The starting design was a 64-residue minibinder modelled with its second and third helices and nearby loops against the target, an LpdD-like chaperone-like domain-containing protein from Hungatella.

Target sequence: MFEELMDFTMTGHGVSVQFRVLRMGTDCLVLAAGGDTGHIGAIAFGDRDECLSNAREGHREGVVTELIYRELESVVPGGLAVLAGIHVDGITKEQITGVIALCEEGAHRIAAGLRQDQKEEKGGNQNG

Starting binder: GKLRDSNPDLSEKEKQEIRDFIIEFIKEYGDPQFFEVRRAVTKRFNVKPDTKALIFIYLPMMSQ

The binder's Phe34, Ile55, Phe56, Tyr58 and Leu59 covered a hydrophobic patch around target Val63, Leu67 and Ile100, while Phe35 rested on a target strand. Binder Asp31, Arg38 and Lys52 formed salt bridges with target Arg60, Glu66 and Glu104, respectively. Nothing here was made or tested, so all structures and binding effects are predictions. Each variant was built from the best design so far, called the parent sequence.

## Variant 1

Phe35→Val/Arg38→Ala/Tyr58→Arg was predicted to bind far worse than the parent sequence. No reliable pose emerged, but the mutations removed two contacting rings and the charge paired with target Glu66. Arg58 may also have repelled target Arg60.

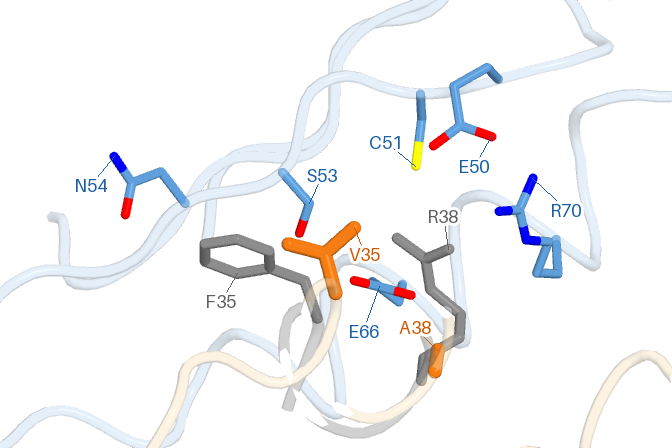
Phe35→Val/Arg38→Ala overlaid on the parent pose near target Ser53 and Glu66, with old side chains gray, new ones orange and target residues blue. Dashes in these pictures mark polar contacts in a single prediction; the text counts only contacts that most of the models share.

## Variant 2

Pro32→Glu/Arg39→Leu seemed to hurt predicted binding badly. The original residues only grazed target Arg60 and Cys51, and the variant could not be placed with confidence, so contacts did not explain the loss.

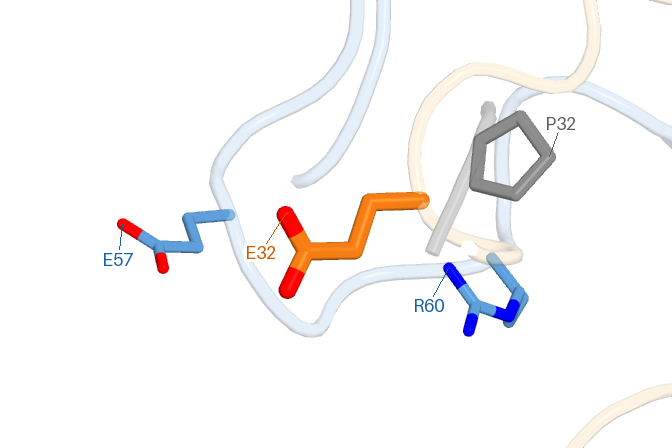
Pro32→Glu overlaid on the parent pose near target Glu57 and Arg60.

## Variant 3

With Leu3→Ser/Phe34→Asn/Tyr58→Phe, predicted binding ranked far below the parent sequence. The pose was uncertain. Phe34 had lain against target Gly62, Val63 and Glu66, a surface that a small, polar asparagine would probably cover poorly, though its effect was not isolated.

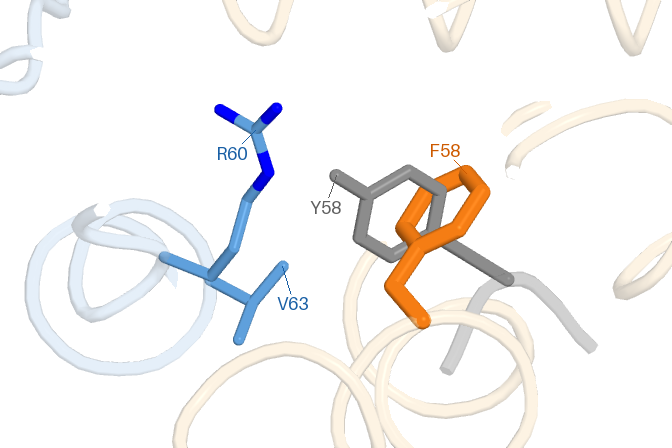
Tyr58→Phe beside target Arg60 and Val63.

## Variant 4

For Phe35→Met/Arg39→Pro/Tyr58→Trp, predicted affinity fell sharply. There was no dependable complex to inspect. Proline may have disrupted the binder's second helix, while methionine removed the ring against target Ser53 and Asn54, and tryptophan added bulk near target Arg60.

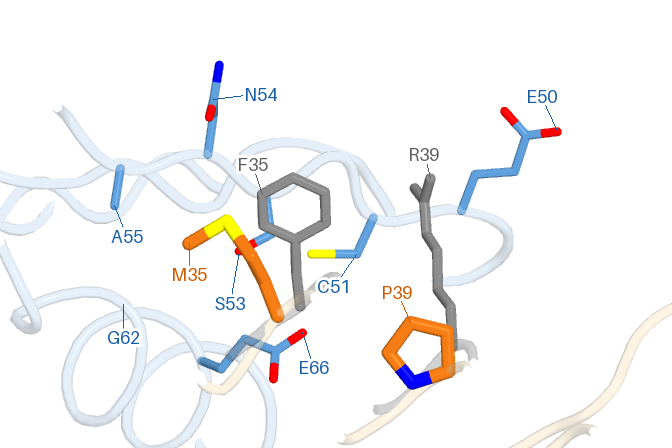
Phe35→Met/Arg39→Pro near target Cys51, Ser53 and Asn54.

## Variant 5

Binding after Asp31→Gln/Phe35→Thr was reduced in the prediction. The pose was unresolved, but neutral glutamine could not preserve the salt bridge to target Arg60, and threonine offered less surface to the target strand.

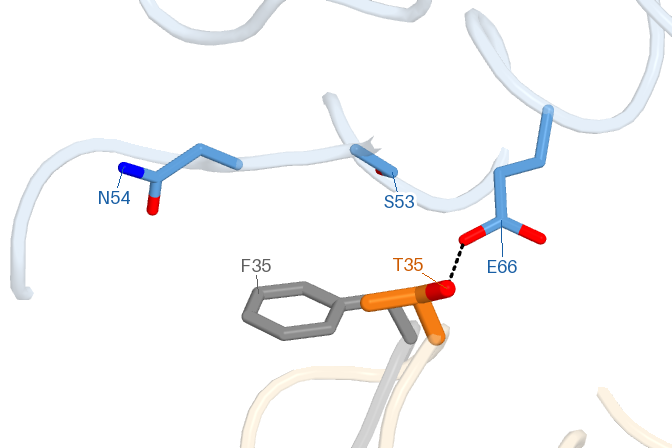
Phe35→Thr near target Ser53, Asn54 and Glu66.

## Variant 6

Gln33→Trp/Ile55→Gln strongly disfavored modelled binding. Gln33 had hydrogen-bonded to the backbone of target Arg56 and His59, and Ile55 had covered target Val63 and Leu67. Either a bulky ring at the polar site or an amide at the greasy one could have been responsible; no clear pose emerged.

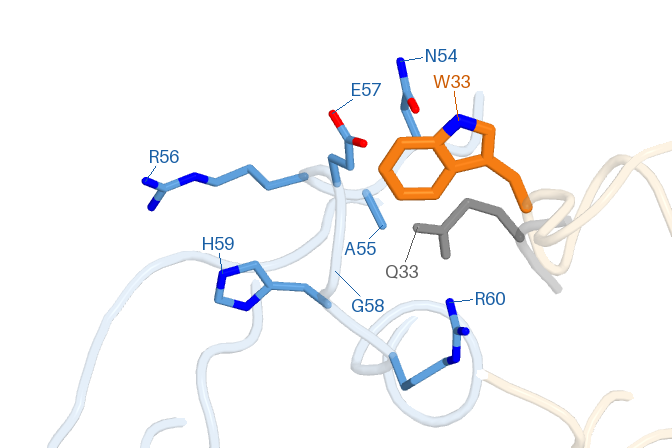
Gln33→Trp overlaid on the parent pose near target Ala55, Arg56 and His59.

## Variant 7

Against the parent sequence, Gly1→Tyr/Arg38→Asn was predicted to bind worse. Binder position 1 had no lasting contact either way. Asn38 only brushed target Glu66, making the lost salt bridge the likelier cause, and binder Phe34 also slipped off target Gly62.

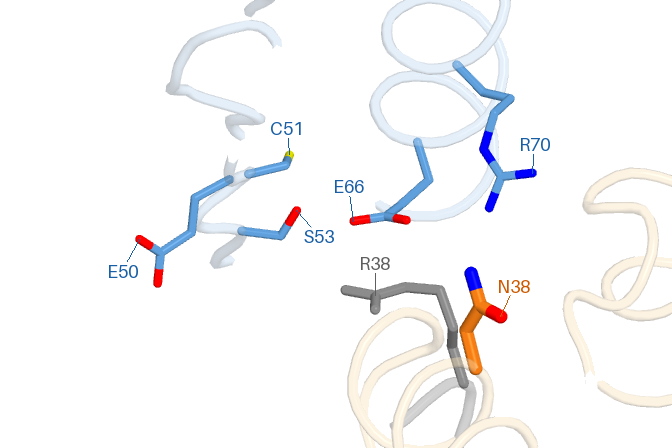
Arg38→Asn near target Glu66 and Arg70.

## Variant 8

Tyr29→Lys/Lys48→Arg/Ser63→Asn seemed to help predicted binding, and this became the parent sequence. The contacts gave little explanation. None of these positions had engaged the target steadily, and afterward Asn63 merely grazed target Ile96.

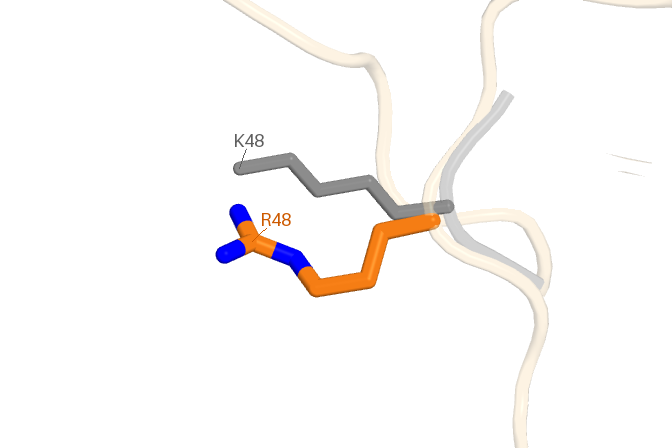
Lys48→Arg, with no target residue close enough to draw.

## Variant 9

With Arg39→Tyr/Phe56→Asn, predicted binding ranked above the parent sequence, and both mutations were kept. Tyr39 hydrogen-bonded to the backbone of target Ser53, where arginine had made no stable contact, and binder Phe35 spread onto target Ala55, Gly62 and Glu66. A better seat along the strand may have outweighed losing Phe56's contact with target Ile100.

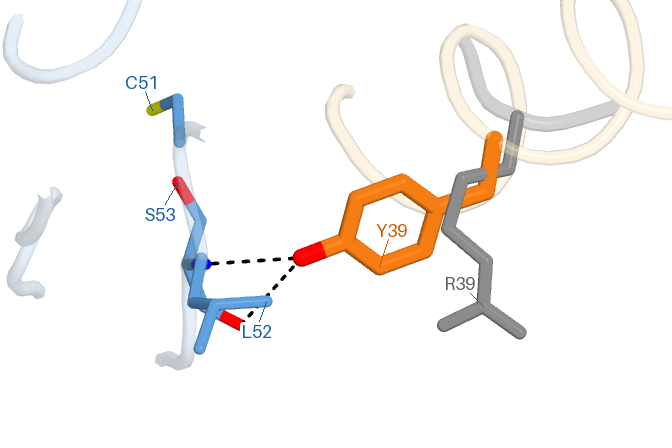
Arg39→Tyr beside target Cys51, Leu52 and Ser53.

## Variant 10

For Phe35→Leu/Arg38→Leu/Tyr39→Val, computed affinity dropped steeply. The leucines preserved most of the local packing, but the salt bridge to target Glu66 and the hydrogen bonds to the backbone of target Cys51 and Ser53 disappeared. Hydrophobic contact alone apparently did not satisfy this polar edge.

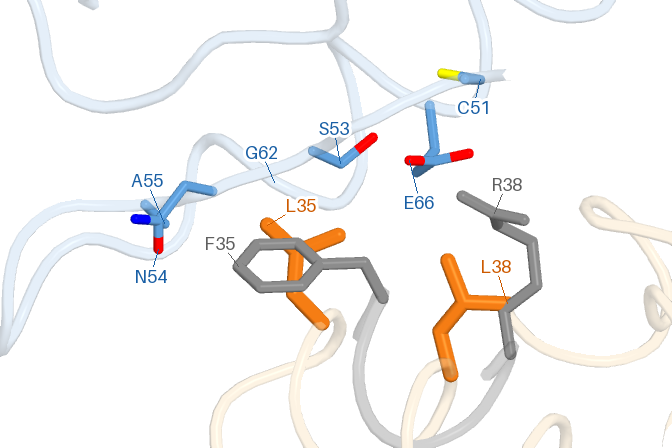
Phe35→Leu/Arg38→Leu near target Cys51, Ser53 and Glu66.

## Variant 11

Predicted binding after Phe35→His/Arg48→Lys/Ala53→Glu was about unchanged, so the parent sequence stayed. His35 touched only target Ser53 and Asn54, suggesting that a flat ring on the strand could suffice. Arg48 had by now formed a salt bridge with target Glu73, which lysine preserved. Binder position 53 stayed out of the interface.

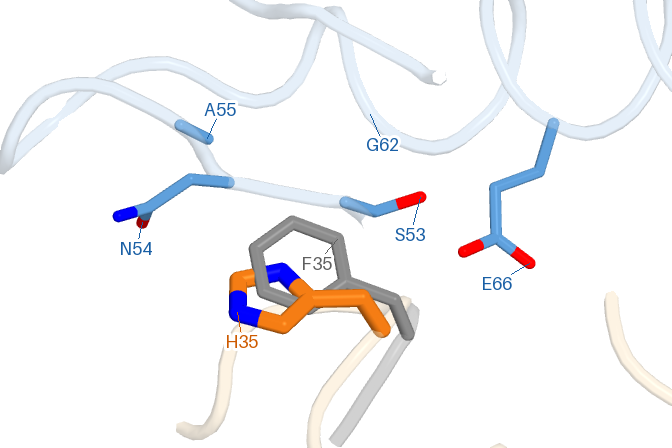
Phe35→His near target Ser53, Asn54 and Ala55.

## Variant 12

Phe35→Val/Tyr39→Asn/Lys52→Arg heavily disfavored predicted binding. Val35 reached only target Ser53, and Asn39 lost the tyrosine's hydrogen bond. Arg52 kept the bridge to target Glu104 and added links to target Glu71 and His108, which apparently could not offset the shorter side chains along the strand.

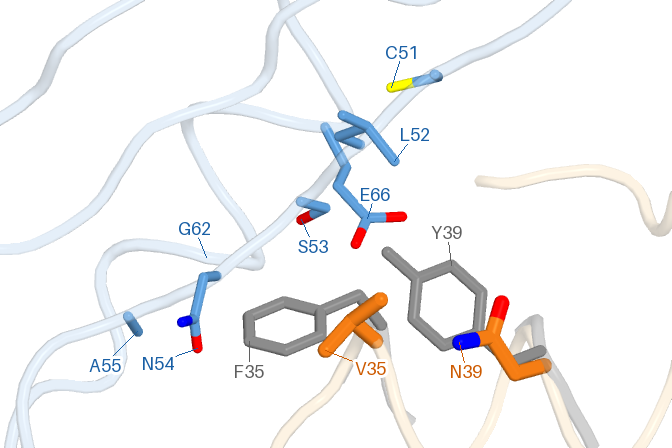
Phe35→Val/Tyr39→Asn near target Cys51, Ser53 and Asn54.

## Variant 13

Pro8→Glu/Leu10→Val/Leu59→Ile was predicted to bind better and became the parent sequence. Binder positions 8 and 10 stayed off the interface. Ile59 kept leucine's contacts with target Ile96 and Ile100 and added target Val63, while the backbones of binder Ile59, Pro60 and Met62 gained hydrogen bonds to target Lys93. Isoleucine's branching plausibly fitted the patch better, although it was never tried alone.

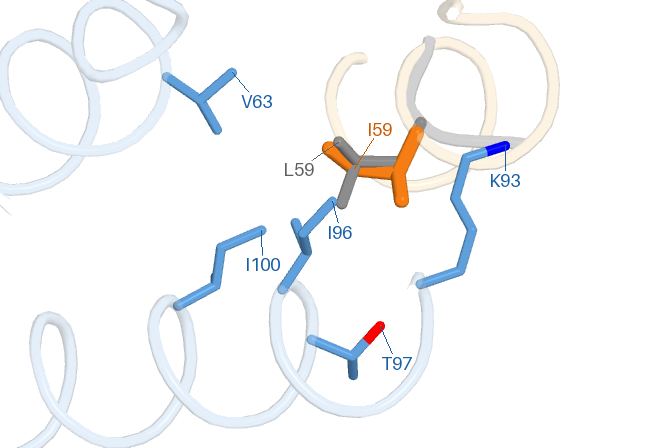
Leu59→Ile among target Val63, Lys93, Ile96 and Ile100.

## Variant 14

Gln33→Ser/Arg38→Ala appeared very damaging to predicted binding. No trustworthy pose remained. Alanine could not reproduce arginine's bonds to target Glu66 and Cys51, and serine was perhaps too short to reach the backbone of target His59.

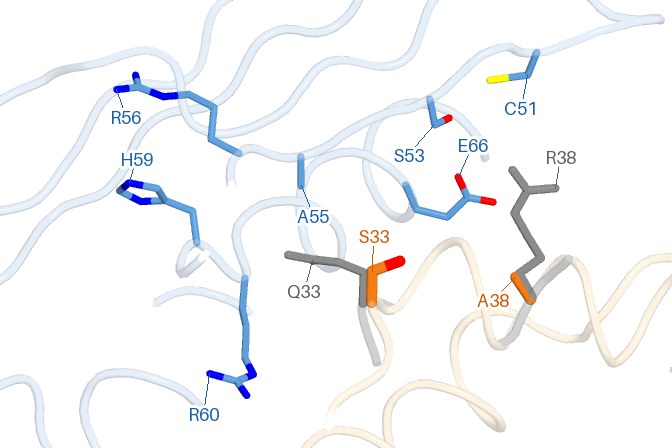
Gln33→Ser/Arg38→Ala near target Cys51, His59 and Glu66.

## Variant 15

With Met62→Glu/Gln64→Leu, expected binding ranked below the parent sequence. Glu62 gained a salt bridge to target Arg60 but lost methionine's packing there and the backbone hydrogen bond to target Lys93. Binder Tyr58 also lost its hydrogen bond to that arginine, and Leu64 traded target Thr92 for Ile96. The new charge pair seemingly did not repay those losses.

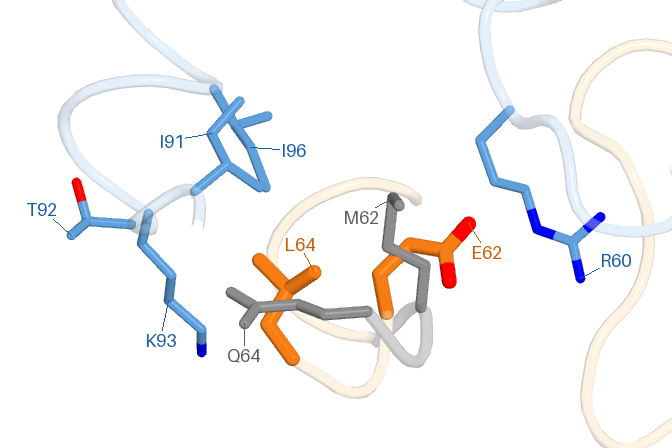
Met62→Glu/Gln64→Leu near target Arg60, Lys93 and Ile96.

## Variant 16

For Asp5→Asn/Arg48→Asn/Asn63→His, predicted affinity fell. In the parent sequence, Asp5 paired with target Arg70 and Arg48 with target Glu73. The neutral asparagines lost both bridges, which probably mattered more than binder position 63, where either residue only skimmed target Arg60.

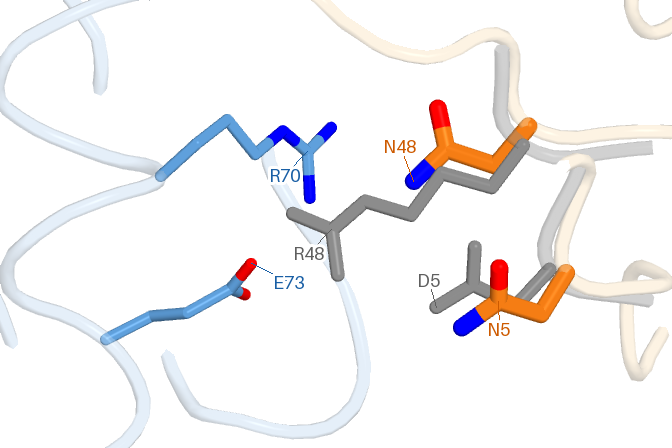
Asp5→Asn/Arg48→Asn near target Arg70 and Glu73.

## Variant 17

Modelled binding after Arg48→Lys/Ile59→Asp/Met62→Phe was greatly reduced. Lys48 kept arginine's contacts, and Phe62 found extra packing on target Val64, Ile96 and Val99. Asp59, however, left the hydrophobic patch, and the backbone hydrogen bonds to target Lys93 vanished. The cost of burying a carboxylate was a likely cause.

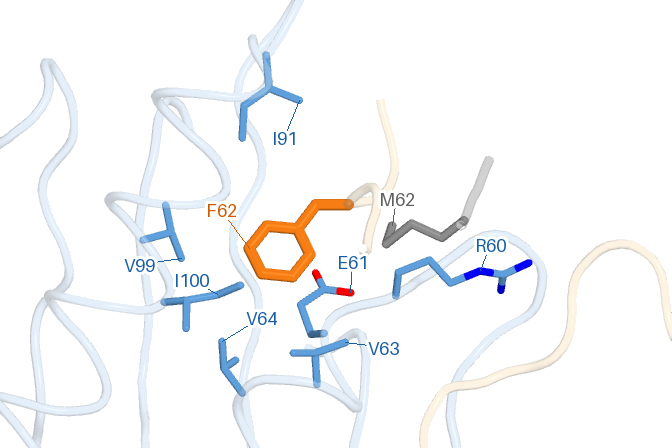
Met62→Phe near target Arg60, Val64 and Val99, with the old binder overlaid on the new pose.

## Variant 18

Tyr39→Phe/Ile59→Glu was predicted to disfavor binding strongly. Without the hydroxyl, Phe39 lost the hydrogen bond to target Ser53. Glu59 held on to target Ile100 only, again suggesting that charge suited this patch poorly. Binder Asp31 also lost its bridge to target Arg60, and either mutation could have driven the decline.

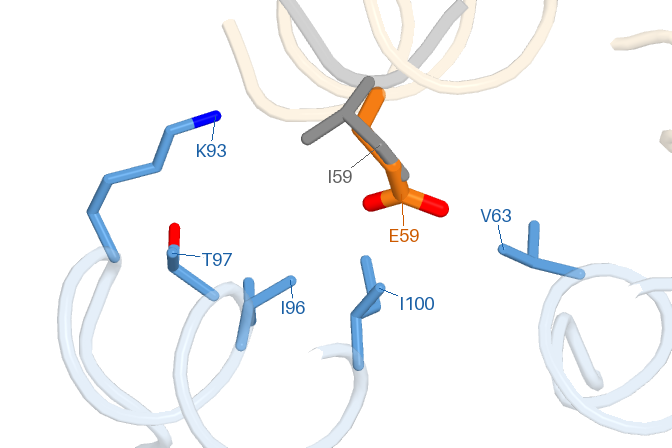
Ile59→Glu near target Val63, Ile96 and Ile100.

## Variant 19

Compared with the parent sequence, Phe35→Val/Arg48→Gln/Lys52→Gly was predicted to bind far worse. Valine again touched only target Ser53, and the salt bridges to target Glu73 and Glu104 were gone, as was binder Asp5's bridge to target Arg70. Lost packing and lost charge pairing probably both contributed.

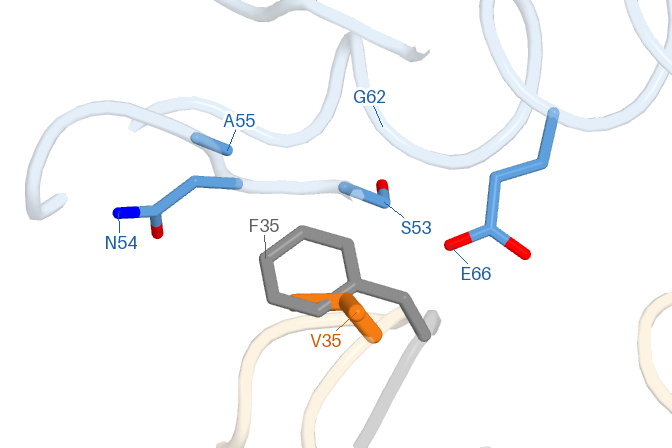
Phe35→Val near target Ser53, Asn54 and Glu66.

## What the target wants

The best design was variant 13, predicted to bind far better than the start, with a confidently modelled interface. It carried Pro8→Glu/Leu10→Val/Tyr29→Lys/Arg39→Tyr/Lys48→Arg/Phe56→Asn/Leu59→Ile/Ser63→Asn.

Final binder: GKLRDSNEDVSEKEKQEIRDFIIEFIKEKGDPQFFEVRYAVTKRFNVRPDTKALINIYIPMMNQ

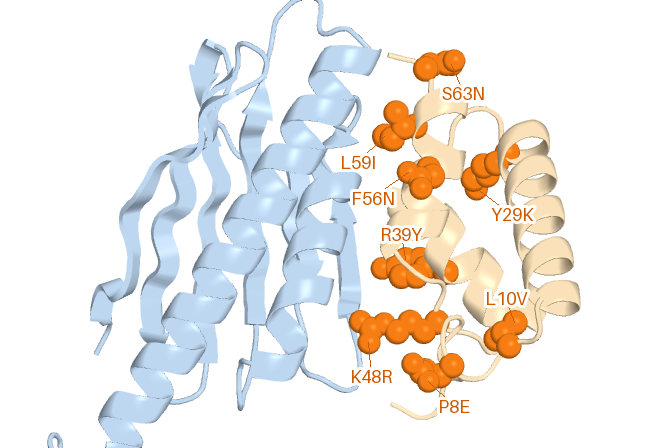
The final complex, with the target pale blue, the binder pale orange and side chains changed from the start as orange spheres.

Because mutations always came in groups, the preferences at single positions are inferences. The predictions favored a hydrophobic center, with binder Phe34, Ile55, Tyr58 and Ile59 covering target Val63, Leu67, Ile96 and Ile100, and binder Met62 resting on target Arg60. Along the target strand, they favored an aromatic ring at binder position 35 and a tyrosine at 39 whose hydroxyl could reach the backbone. Binder Gln33 made a similar bond to target His59.

Around that center, they favored complementary charges: binder Arg38 with target Glu66, arginine or lysine at 48 with target Glu73, Lys52 with target Glu104, Asp31 with target Arg60, and Asp5 with target Arg70. They disfavored variants that put acids at binder position 59, polar residues at 34 or 55, nonaromatic residues at 35 or proline in the second helix, as well as those that removed Arg38's charge or Tyr39's hydroxyl.